# Edits to a minibinder against CheW

The target is the chemotaxis protein CheW from Oceanobacillus, possibly a single domain of it: MTQEQLTPERLEKTIIFDLNGSEYGLPVNFVESIETSLPITRVPHEKNYIKGVINLRGKIIPVIDLRIRLEEEPEHNKEEDQIIITKIDETQVGLIIDNANDVLDIPVDLLENPPETIGTVKKEYIHSIAHLDNRLIVLLDIYKLLNLEEIKTKELDDQ

The starting design is a helical minibinder of 84 residues: GSSSSERERRRRIKKFVLDIKLDIFEYIVEKAEAKGGDPSSEIVEEMKEALEEFKNNRNDEEKADKIVERLEELFQKFEELLNQ

Computed backbone of the complex, before any changes:
């Protein structure tokens, strides 16, 4: 009995958003809401992608700048702050993005392994890519995004 | 193992958030202490006590969650006291 006949074609409902002119996605099931214009309370942290917190109805939620988290060399602070509020079980984290654009149903059979290079984006945070409607969408792995441990750099030790 | 592996990944996200919250509340309490003084000093002392409990219980997720809730309440009271 094959798994593919027992598992009909699946669609991955995905929030689509921009970071630095490129399109990215996260599964909707991790997304609680998208907030605009929430003030971020800046808090210094040794990890530069941790920007501080927001106060969402009395809960203090840490926020991470995805433009900094994903880039090999993050360059410019951007001032526009839309925030995707993720929720996994009862745990909430805000992800700072440029814009949320769309919600798409992406057929699983359109998911491809990422190529060895995707611009300046750290590939360890990428789950897959999808080509849909002449768009390239980089699907992110939230479990790798939300991890304080250092990513092993075996292939990067030469630098 | 997908369900067992997913459960472990969810626990790591919880730990990630708790570790960040501890760092953040350490900063918040430090700033409240520097800013504070007169009418807010009781709240600041409660925040310092809760922060110490958080540090001592950071590996007990259930206790840590309750302490975070208390810190969130205390911080809101502190901000209300200082907002004019």
């Amino acid at each position: 009995m094959t798994q593919e006949q027992l598992t009909p074609e699946r669609l991955e409902k995905t929030i689509i958003f921009d970071l630095n002119g490129s399109e990215y996605g996260l599964p909707v099931n991790f997304v609680e809401s998208i907030e605009t214009s929430l003030p971020i309370t800046r808090v210094p942290h040794e990890k530069n992608y941790i920007k501080g917190v927001i106060n969402l109805r009395g809960k203090i939620i840490p926020v991470i700048d995805l433009r900094i988290r994903l880039e090999e060399e993050p360059e410019h602070n951007k001032e526009e702050d839309q925030i995707i509020i993720t929720k996994i079980d009862e745990t909430q984290v805000g992800l700072i993005i440029d814009n949320a654009n769309d919600v798409l149903d992406i057929p699983v059979d359109l998911l491809e392994n990422p190529p060895e290079t995707i611009g300046t984006v750290k590939k360890e945070y990428i789950h897959s890519i999808a080509h849909l409607d002449n768009r390239l969408i980089v699907l992110l792995d939230i479990y790798k995004l939300l991890n304080l441990e250092e990513i092993k750099t075996k292939e990067l030790d030469d630098q | 193992g997908s369900s067992s592996s997913e459960r472990e990944r969810r626990r790591r996200i919880k730990k990630f958030v708790l570790d960040i919250k501890l760092d953040i509340f350490e900063y918040i309490v430090e700033k409240a202490e520097a800013k504070g003084g007169d009418p807010s000093s009781e709240i600041v002392e409660e925040m310092k006590e809760a922060l110490e409990e958080f540090k001592n219980n950071r590996n007990d997720e259930e206790k840590a969650d309750k302490i975070v809730e208390r810190l969130e309440e205390l911080f809101q009271k502190f901000e209300e006291l200082l907002n004019q």

The site is a largely nonpolar surface of strands and loops, and the binder meets it mainly through helix 1. Early in that helix, Arg9 and Ile13 rest on target Tyr143, Arg10 forms a salt bridge with target Asp89, and Phe16 lies against target Leu146 to Leu148. Binder Val17, Ile20, Lys21 and Ile24 surround target Pro62. Further along, Asp23 hydrogen bonds to target His45, and Tyr27 covers target Val43 and Pro44. From helix 3, Glu72 reaches target Lys59 and Ile60.

All structures and changes in binding described here are computed, not measured. Each trial is compared with the working design, the best one up to that point, which is initially the starting design.

Trial 1. I13Q + D23A is predicted to destabilize the complex severely. In the working design, Ile13 lies against target Tyr143 and Leu146, and Asp23 hydrogen bonds to target His45. Glutamine brings a polar amide to a nonpolar patch, and alanine has no side-chain group to form the bond. Either could matter, but the variant has no reliable placement on the target from which to judge.

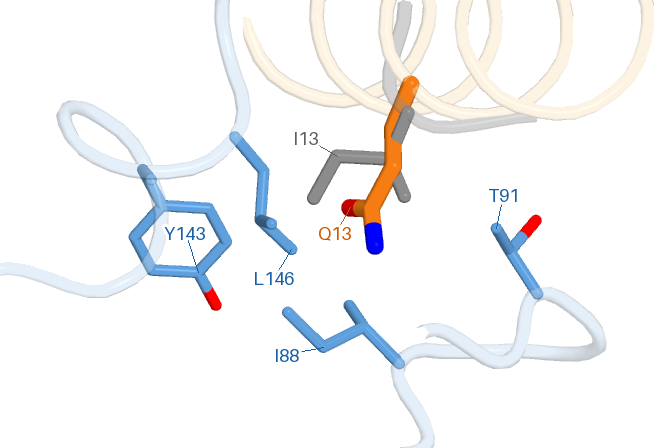
I13Q near target Ile88, Thr91, Tyr143 and Leu146, with the old side chain gray, the new one orange and the target's residues blue. These views use one predicted model apiece and draw its polar contacts as dashes; only those that persist from model to model count as bonds in the text.

Trial 2. R12Y + E72D is predicted to be harmless but no improvement, so the working design stays. Arg12 only grazes the target, whereas Tyr12 contacts target Ile151 and Lys154 and makes a backbone hydrogen bond with Asn147. The shorter Asp72 still touches target Ile60 but loses the bond to its backbone and the contact with Lys59. The binder shifts, bringing Ile24 onto target Gly52 and Phe75 onto Val53. Gains and losses may cancel.

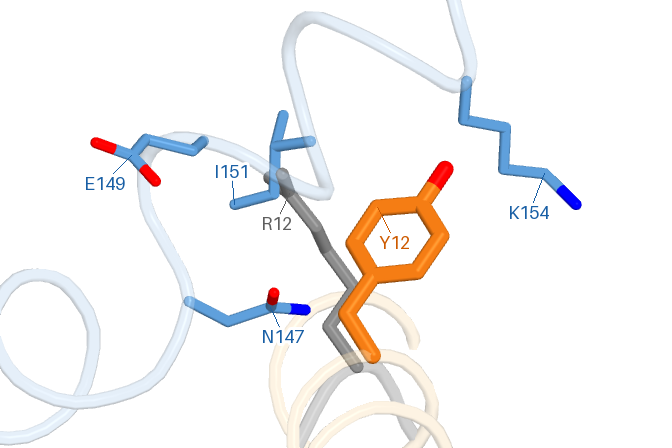
R12Y beside target Asn147, Glu149, Ile151 and Lys154.

Trial 3. With R12Y + F16M + D19H, the modelled interaction gets weaker. Met16 keeps target Asn147 and Leu148 but gives up Ile64 and Leu146, which the phenyl ring reaches. His19 gains target Ile151, while Tyr12 this time only skims the surface. Since R12Y is tolerated in trial 2, the loss of the broad ring at position 16 is a plausible cause, though His19 may contribute.

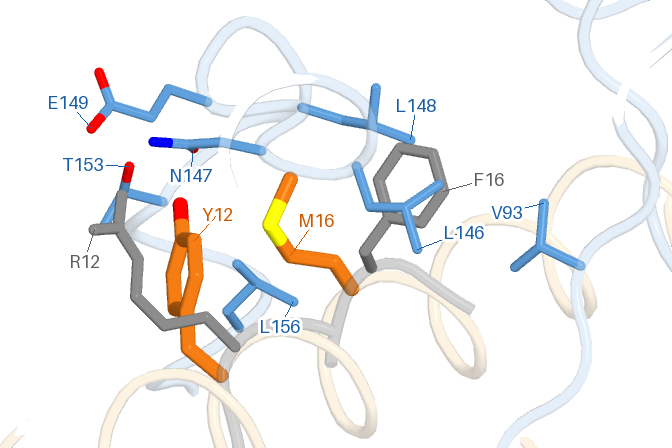
F16M and R12Y around target Leu146, Asn147, Leu148 and Glu149.

Trial 4. E6K + I20R makes the modelled interaction much weaker. Lys6 loses the faint contact of Glu6 with target Tyr143. Arg20 still lies on target Ile50 and Pro62, but it carries a charge into a nonpolar spot suited to isoleucine, which is probably costly. The binder moves, and although Arg10 rests more closely on target Asp89, Phe16 leaves Ile64 and Lys21 leaves Pro62.

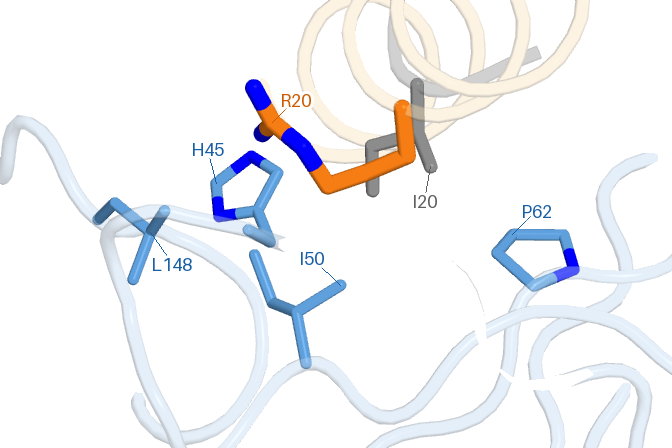
I20R among target His45, Ile50, Pro62 and Leu148.

Trial 5. R10H + D23L is predicted to be very harmful. The model cannot place this variant with confidence, so only the old contacts guide interpretation. Histidine is shorter than Arg10 and mostly uncharged, a poor substitute in the salt bridge with target Asp89. Leucine cannot reproduce the hydrogen bond from Asp23 to target His45. Polar anchors at both ends of the contact surface are probably lost together.

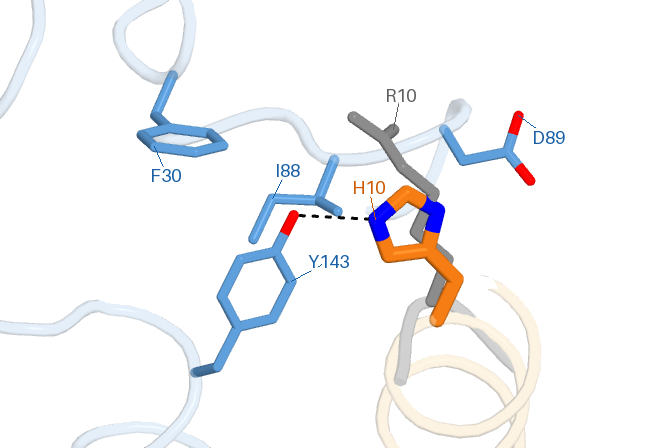
R10H near target Phe30, Ile88, Asp89 and Tyr143.

Trial 6. For F16I + V17M + E72S, the prediction is a large destabilization. Ile16 loses target Ile64 and Leu146 and picks up Glu149. Met17 exchanges target Pro62 for Val93 and Leu146, and Ser72 retains only its contact with Ile60. The binder settles differently, with Arg10 on target Tyr143 and Phe75 on Thr41. All the new side chains touch the target, but their shapes apparently fit it less well.

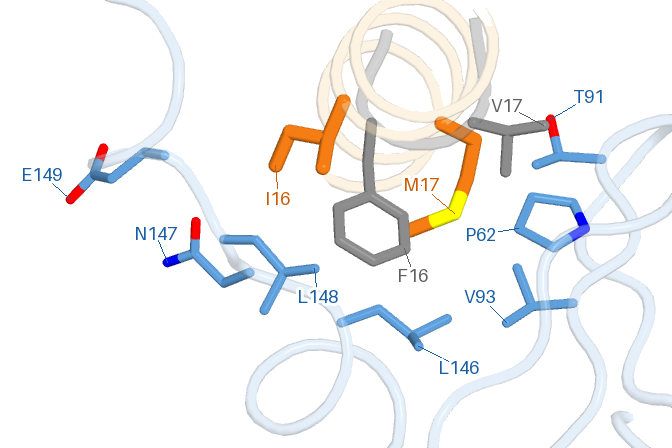
F16I and V17M with target Pro62, Thr91, Val93 and Leu146 to Glu149.

Trial 7. The modelled interaction weakens sharply with R12Q + Y27I + E72L. Gln12, like the arginine, hardly meets the target. Ile27 keeps target Val43 but trades Pro44, a good partner for an aromatic ring, for His45. Leu72 contacts target Val53 and Ile60 without the backbone hydrogen bond. In the shifted complex, Ile13, Ile24 and Ile28 gain contacts, while Lys21 leaves target Pro62 and Phe25 leaves Ile60. The added nonpolar contact does not appear to compensate.

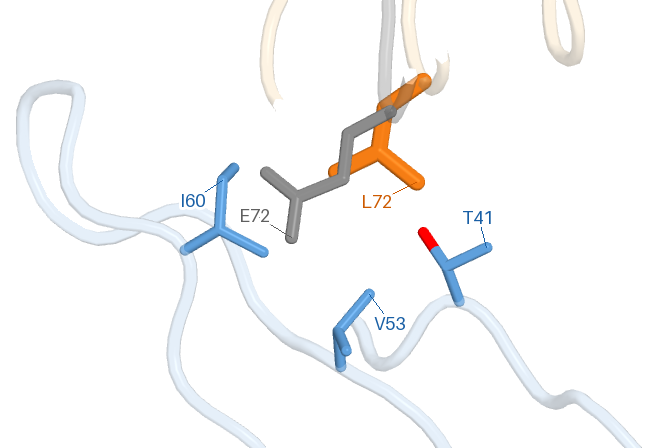
E72L near target Thr41, Val53 and Ile60, with the old binder laid onto the new pose.

Trial 8. R10K + K21V is predicted to destabilize the complex. Lys10 preserves both the contact with target Ile88 and the salt bridge with Asp89, and Val21 still touches target Pro62, so the contacts do not explain the result. Valine's short reach and modest preference for helices are possible factors, as is the loss of arginine's broader charged group.

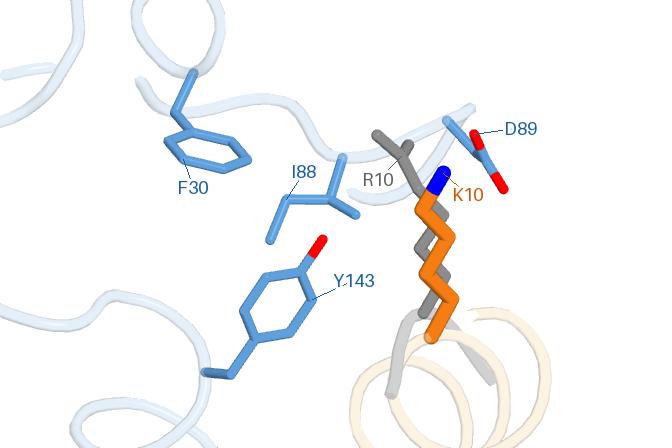
R10K beside target Phe30, Ile88, Asp89 and Tyr143.

Trial 9. I24V + E79L is predicted to do considerable harm. Position 79 has no stable contact with the target as either residue. Val24, one carbon smaller than isoleucine, holds target Val43 and Val53 but no longer reaches Pro62. Elsewhere, Phe16 loses target Ile64, Phe25 loses Ile60 and Glu72 loses Lys59. The pattern suggests that underfilling this central position loosens the wider interface, although an indirect effect of Leu79 is not excluded.

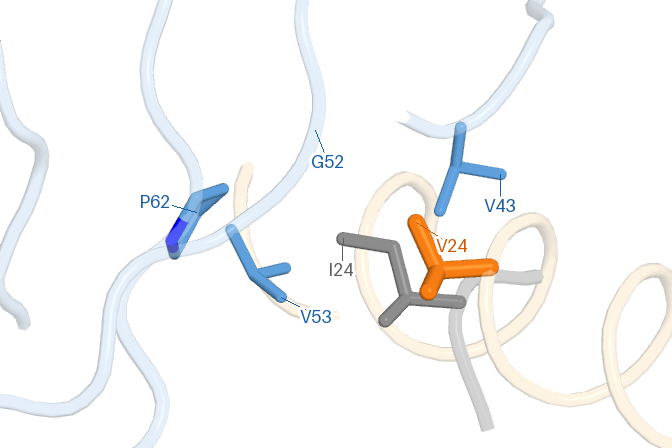
I24V among target Val43, Gly52, Val53 and Pro62.

Trial 10. With R10K + V17Y + D23H, the modelled interaction is far weaker. Lys10 keeps the salt bridge, Tyr17 touches target Pro62 and Thr91 as valine does, and His23 stays against target His45 but hydrogen bonds to the Pro44 backbone instead. Phe16, Lys21 and Ile24 lose target Ile64, Pro62 and Val43, respectively. The bulk of tyrosine may be propping the helix away from the surface.

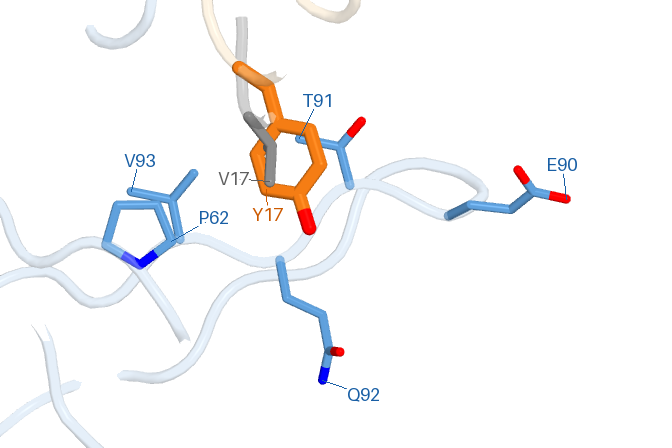
V17Y against target Pro62, Glu90, Thr91, Gln92 and Val93.

Trial 11. D23G + E72Q is predicted to destabilize the complex greatly, and no dependable binding arrangement emerges. Glycine removes the side chain that bonds to target His45 and tends to weaken the middle of a helix. Glutamine keeps the size of Glu72 but removes its negative charge beside target Lys59. The glycine is chemically the more drastic edit, though its share of the effect is unknown.

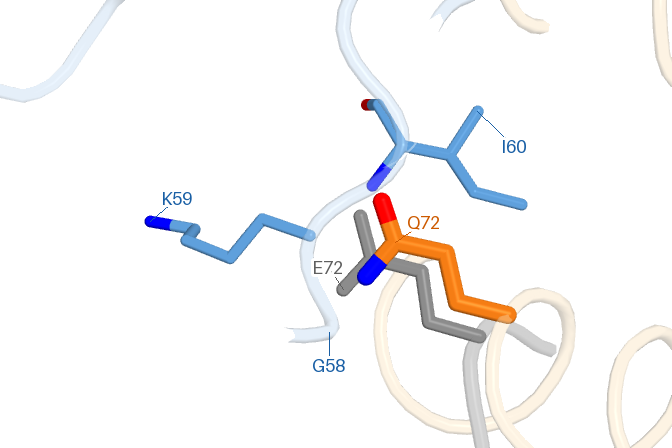
E72Q next to target Gly58, Lys59 and Ile60.

Trial 12. E6V + K21E + F75I leaves the modelled interaction much weaker. Val6 and Ile75 lose the marginal contacts of their predecessors with target Tyr143 and Ile60. Glu21 remains on target Pro62, but binder Val17 comes away from it. A carboxylate may suit this nonpolar patch less well than the longer hydrocarbon stem of lysine, although these small contact changes do not readily explain so large an effect.

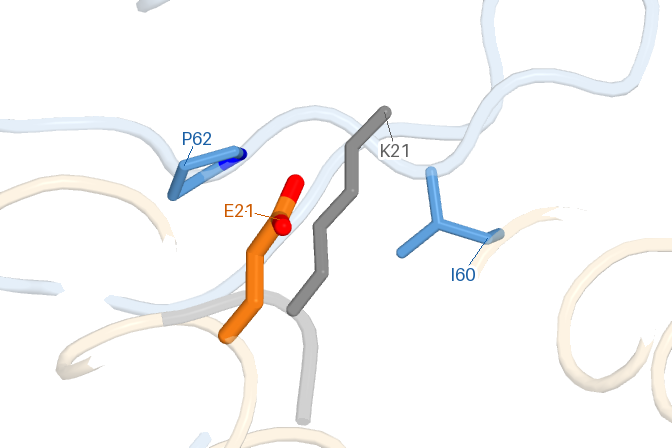
K21E beside target Ile60 and Pro62.

Trial 13. K14P + D23L + E72Q is predicted to be highly harmful. Lys14 only brushes target Thr91, but proline lacks the backbone amide hydrogen that a helix needs and could kink the main binding helix. Leu23 again cannot bond to target His45, and Gln72 removes the charge near Lys59. These explanations are tentative, because the variant's position on the target is uncertain.

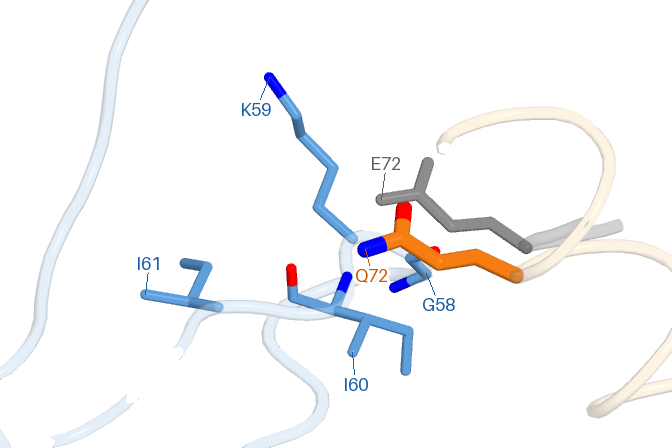
E72Q near target Gly58 to Ile61, with the variant laid onto the earlier design's pose.

Trial 14. A large destabilization is predicted for D19Y + F25R, and the model finds no trustworthy way to seat the binder. Asp19 makes only glancing contact with target Leu148, whereas Phe25 rests on target Ile60. Arginine replaces that nonpolar pairing with a charge and may also disturb packing between the binder's helices. The bulky Tyr19 could add to the problem.

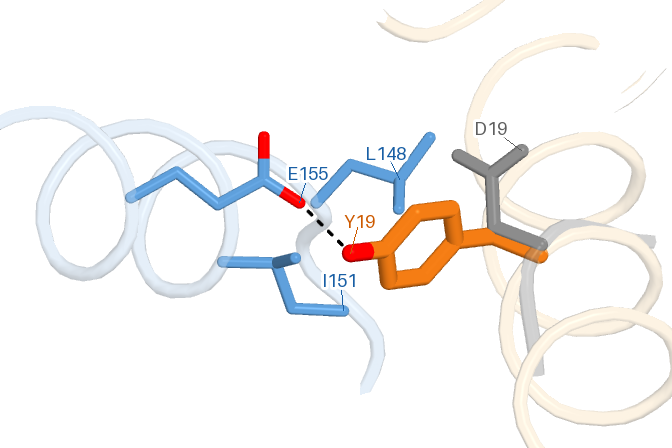
D19Y near target Leu148, Ile151 and Glu155.

Trial 15. The modelled interaction gets substantially weaker with E6D + F16R + E72Q. Asp6 has no lasting contact with the target. Where Phe16 sits firmly on target Ile64 and Leu146 to Leu148, Arg16 only grazes the stretch from Leu146 to Ile151. Gln72 keeps target Ile60 but loses Lys59 and the backbone bond, and the binder shifts. The result is consistent with position 16 needing a broad nonpolar side chain.

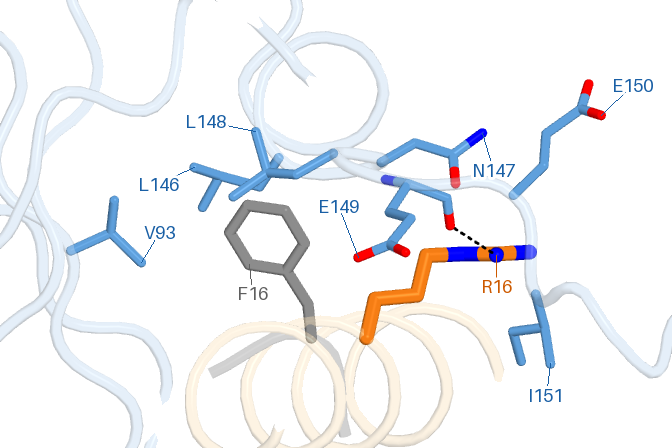
F16R along target Val93 and Leu146 to Ile151.

Trial 16. K21L + Q76I is predicted to stabilize the complex, and the variant becomes the working design. Leu21 keeps the contact with target Pro62 without bringing a charge to it. Gln76 has no consistent partner, whereas Ile76 lies on target Asn55, Gly58 and Ile60, extending the footprint of helix 3. Ile13 gains target Thr91 and Ile24 gains Gly52, while Phe16 loses Ile64. Better nonpolar coverage around Ile60 and Pro62 is the likely reason, and either edit may supply it.

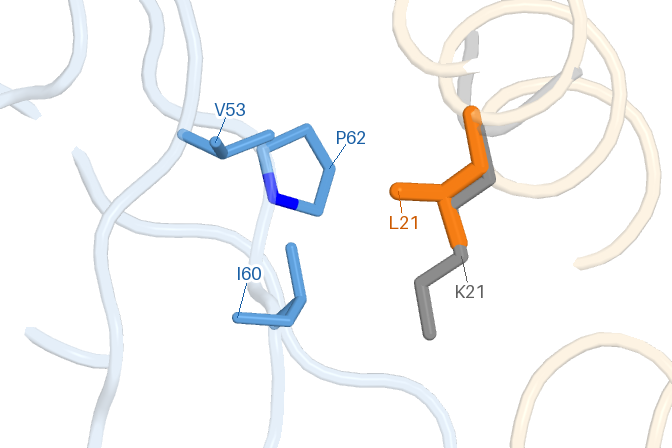
K21L beside target Val53, Ile60 and Pro62.

Trial 17. Added to this working design, K14Q + F16I + D23E is predicted to be harmful. Gln14 grazes target Thr91 as lysine does, and Glu23 keeps the hydrogen bond to target His45 with less surrounding contact. Ile16 gives up target Val93 and Leu146 for Glu149, and nearby Ile13 loses Thr91 and Tyr143. A new salt bridge from Arg12 to target Glu149 apparently does not make up for this. As in trial 6, isoleucine seems a poor replacement for the ring.

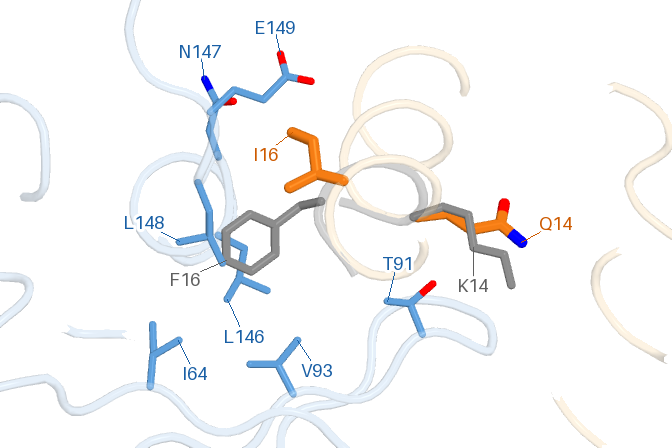
F16I and K14Q with target Thr91, Val93 and Leu146 to Glu149.

Trial 18. With L21M + D23E + E72G, the modelled interaction gets stronger, and all three edits are carried forward. Leu21 contacts only target Pro62, while the longer, flexible Met21 also reaches Val53 and Ile60. Glu23 both rests on target His45 and hydrogen bonds to it. Gly72 gives up target Lys59 and the backbone bond and scarcely touches Ile60, so those contacts are dispensable in this setting. Lys14 gains a hydrogen bond to target Thr91, and Ile28 meets Val43. The wider reach of methionine is a plausible source of the gain, but it is not tested alone.

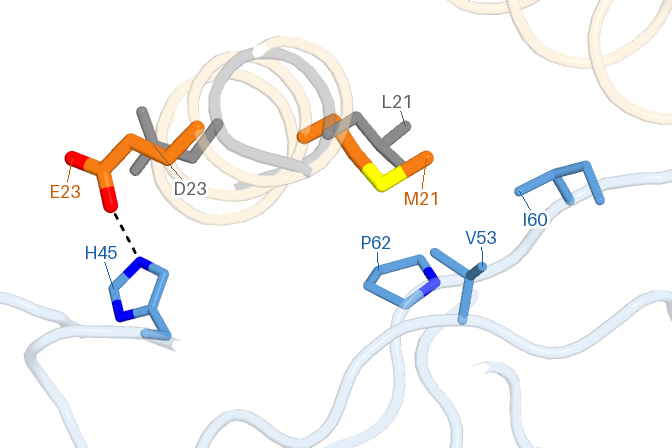
L21M and D23E with target His45, Val53, Ile60 and Pro62.

The best design overall is that of trial 18, which differs from the start by K21M + D23E + E72G + Q76I. Its interface is modelled with confidence, and its predicted interaction is much stronger than that of the starting design.

The final sequence is: GSSSSERERRRRIKKFVLDIMLEIFEYIVEKAEAKGGDPSSEIVEEMKEALEEFKNNRNDEEKADKIVERLGELFIKFEELLNQ

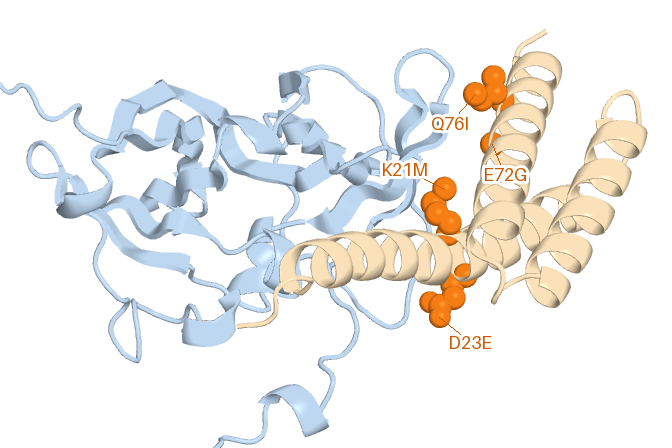
The whole final complex, with the target pale blue, the binder pale orange and the side chains that differ from the start as orange spheres.

For this target, the predictions favor a continuous nonpolar face on helix 1. Binder Ile13 and Phe16 cover the region around target Tyr143, Leu146 and Leu148, and every variant that replaces the phenyl ring fares worse. Compact Val17 and Ile20 sit on target Pro62, while Ile24, Tyr27 and Ile28 cover Val43 and its neighbors. Around target Val53, Ile60 and Pro62, the favored combination is a long, uncharged side chain at position 21 and a nonpolar one at position 76 of helix 3, with Phe25 and Phe75 retained.

At the edges, the predictions favor Arg10 opposite target Asp89 and an acidic residue at position 23 to hydrogen bond with target His45. Positions 12 and 72 can accept change, depending on the accompanying edits. The predictions argue against charges at positions 16, 20 and 25, a bulky residue at 17, a smaller one at 24, and proline or glycine within the binding stretch of helix 1. Because every trial combines edits, these preferences are inferred from patterns, and none is established for a single edit.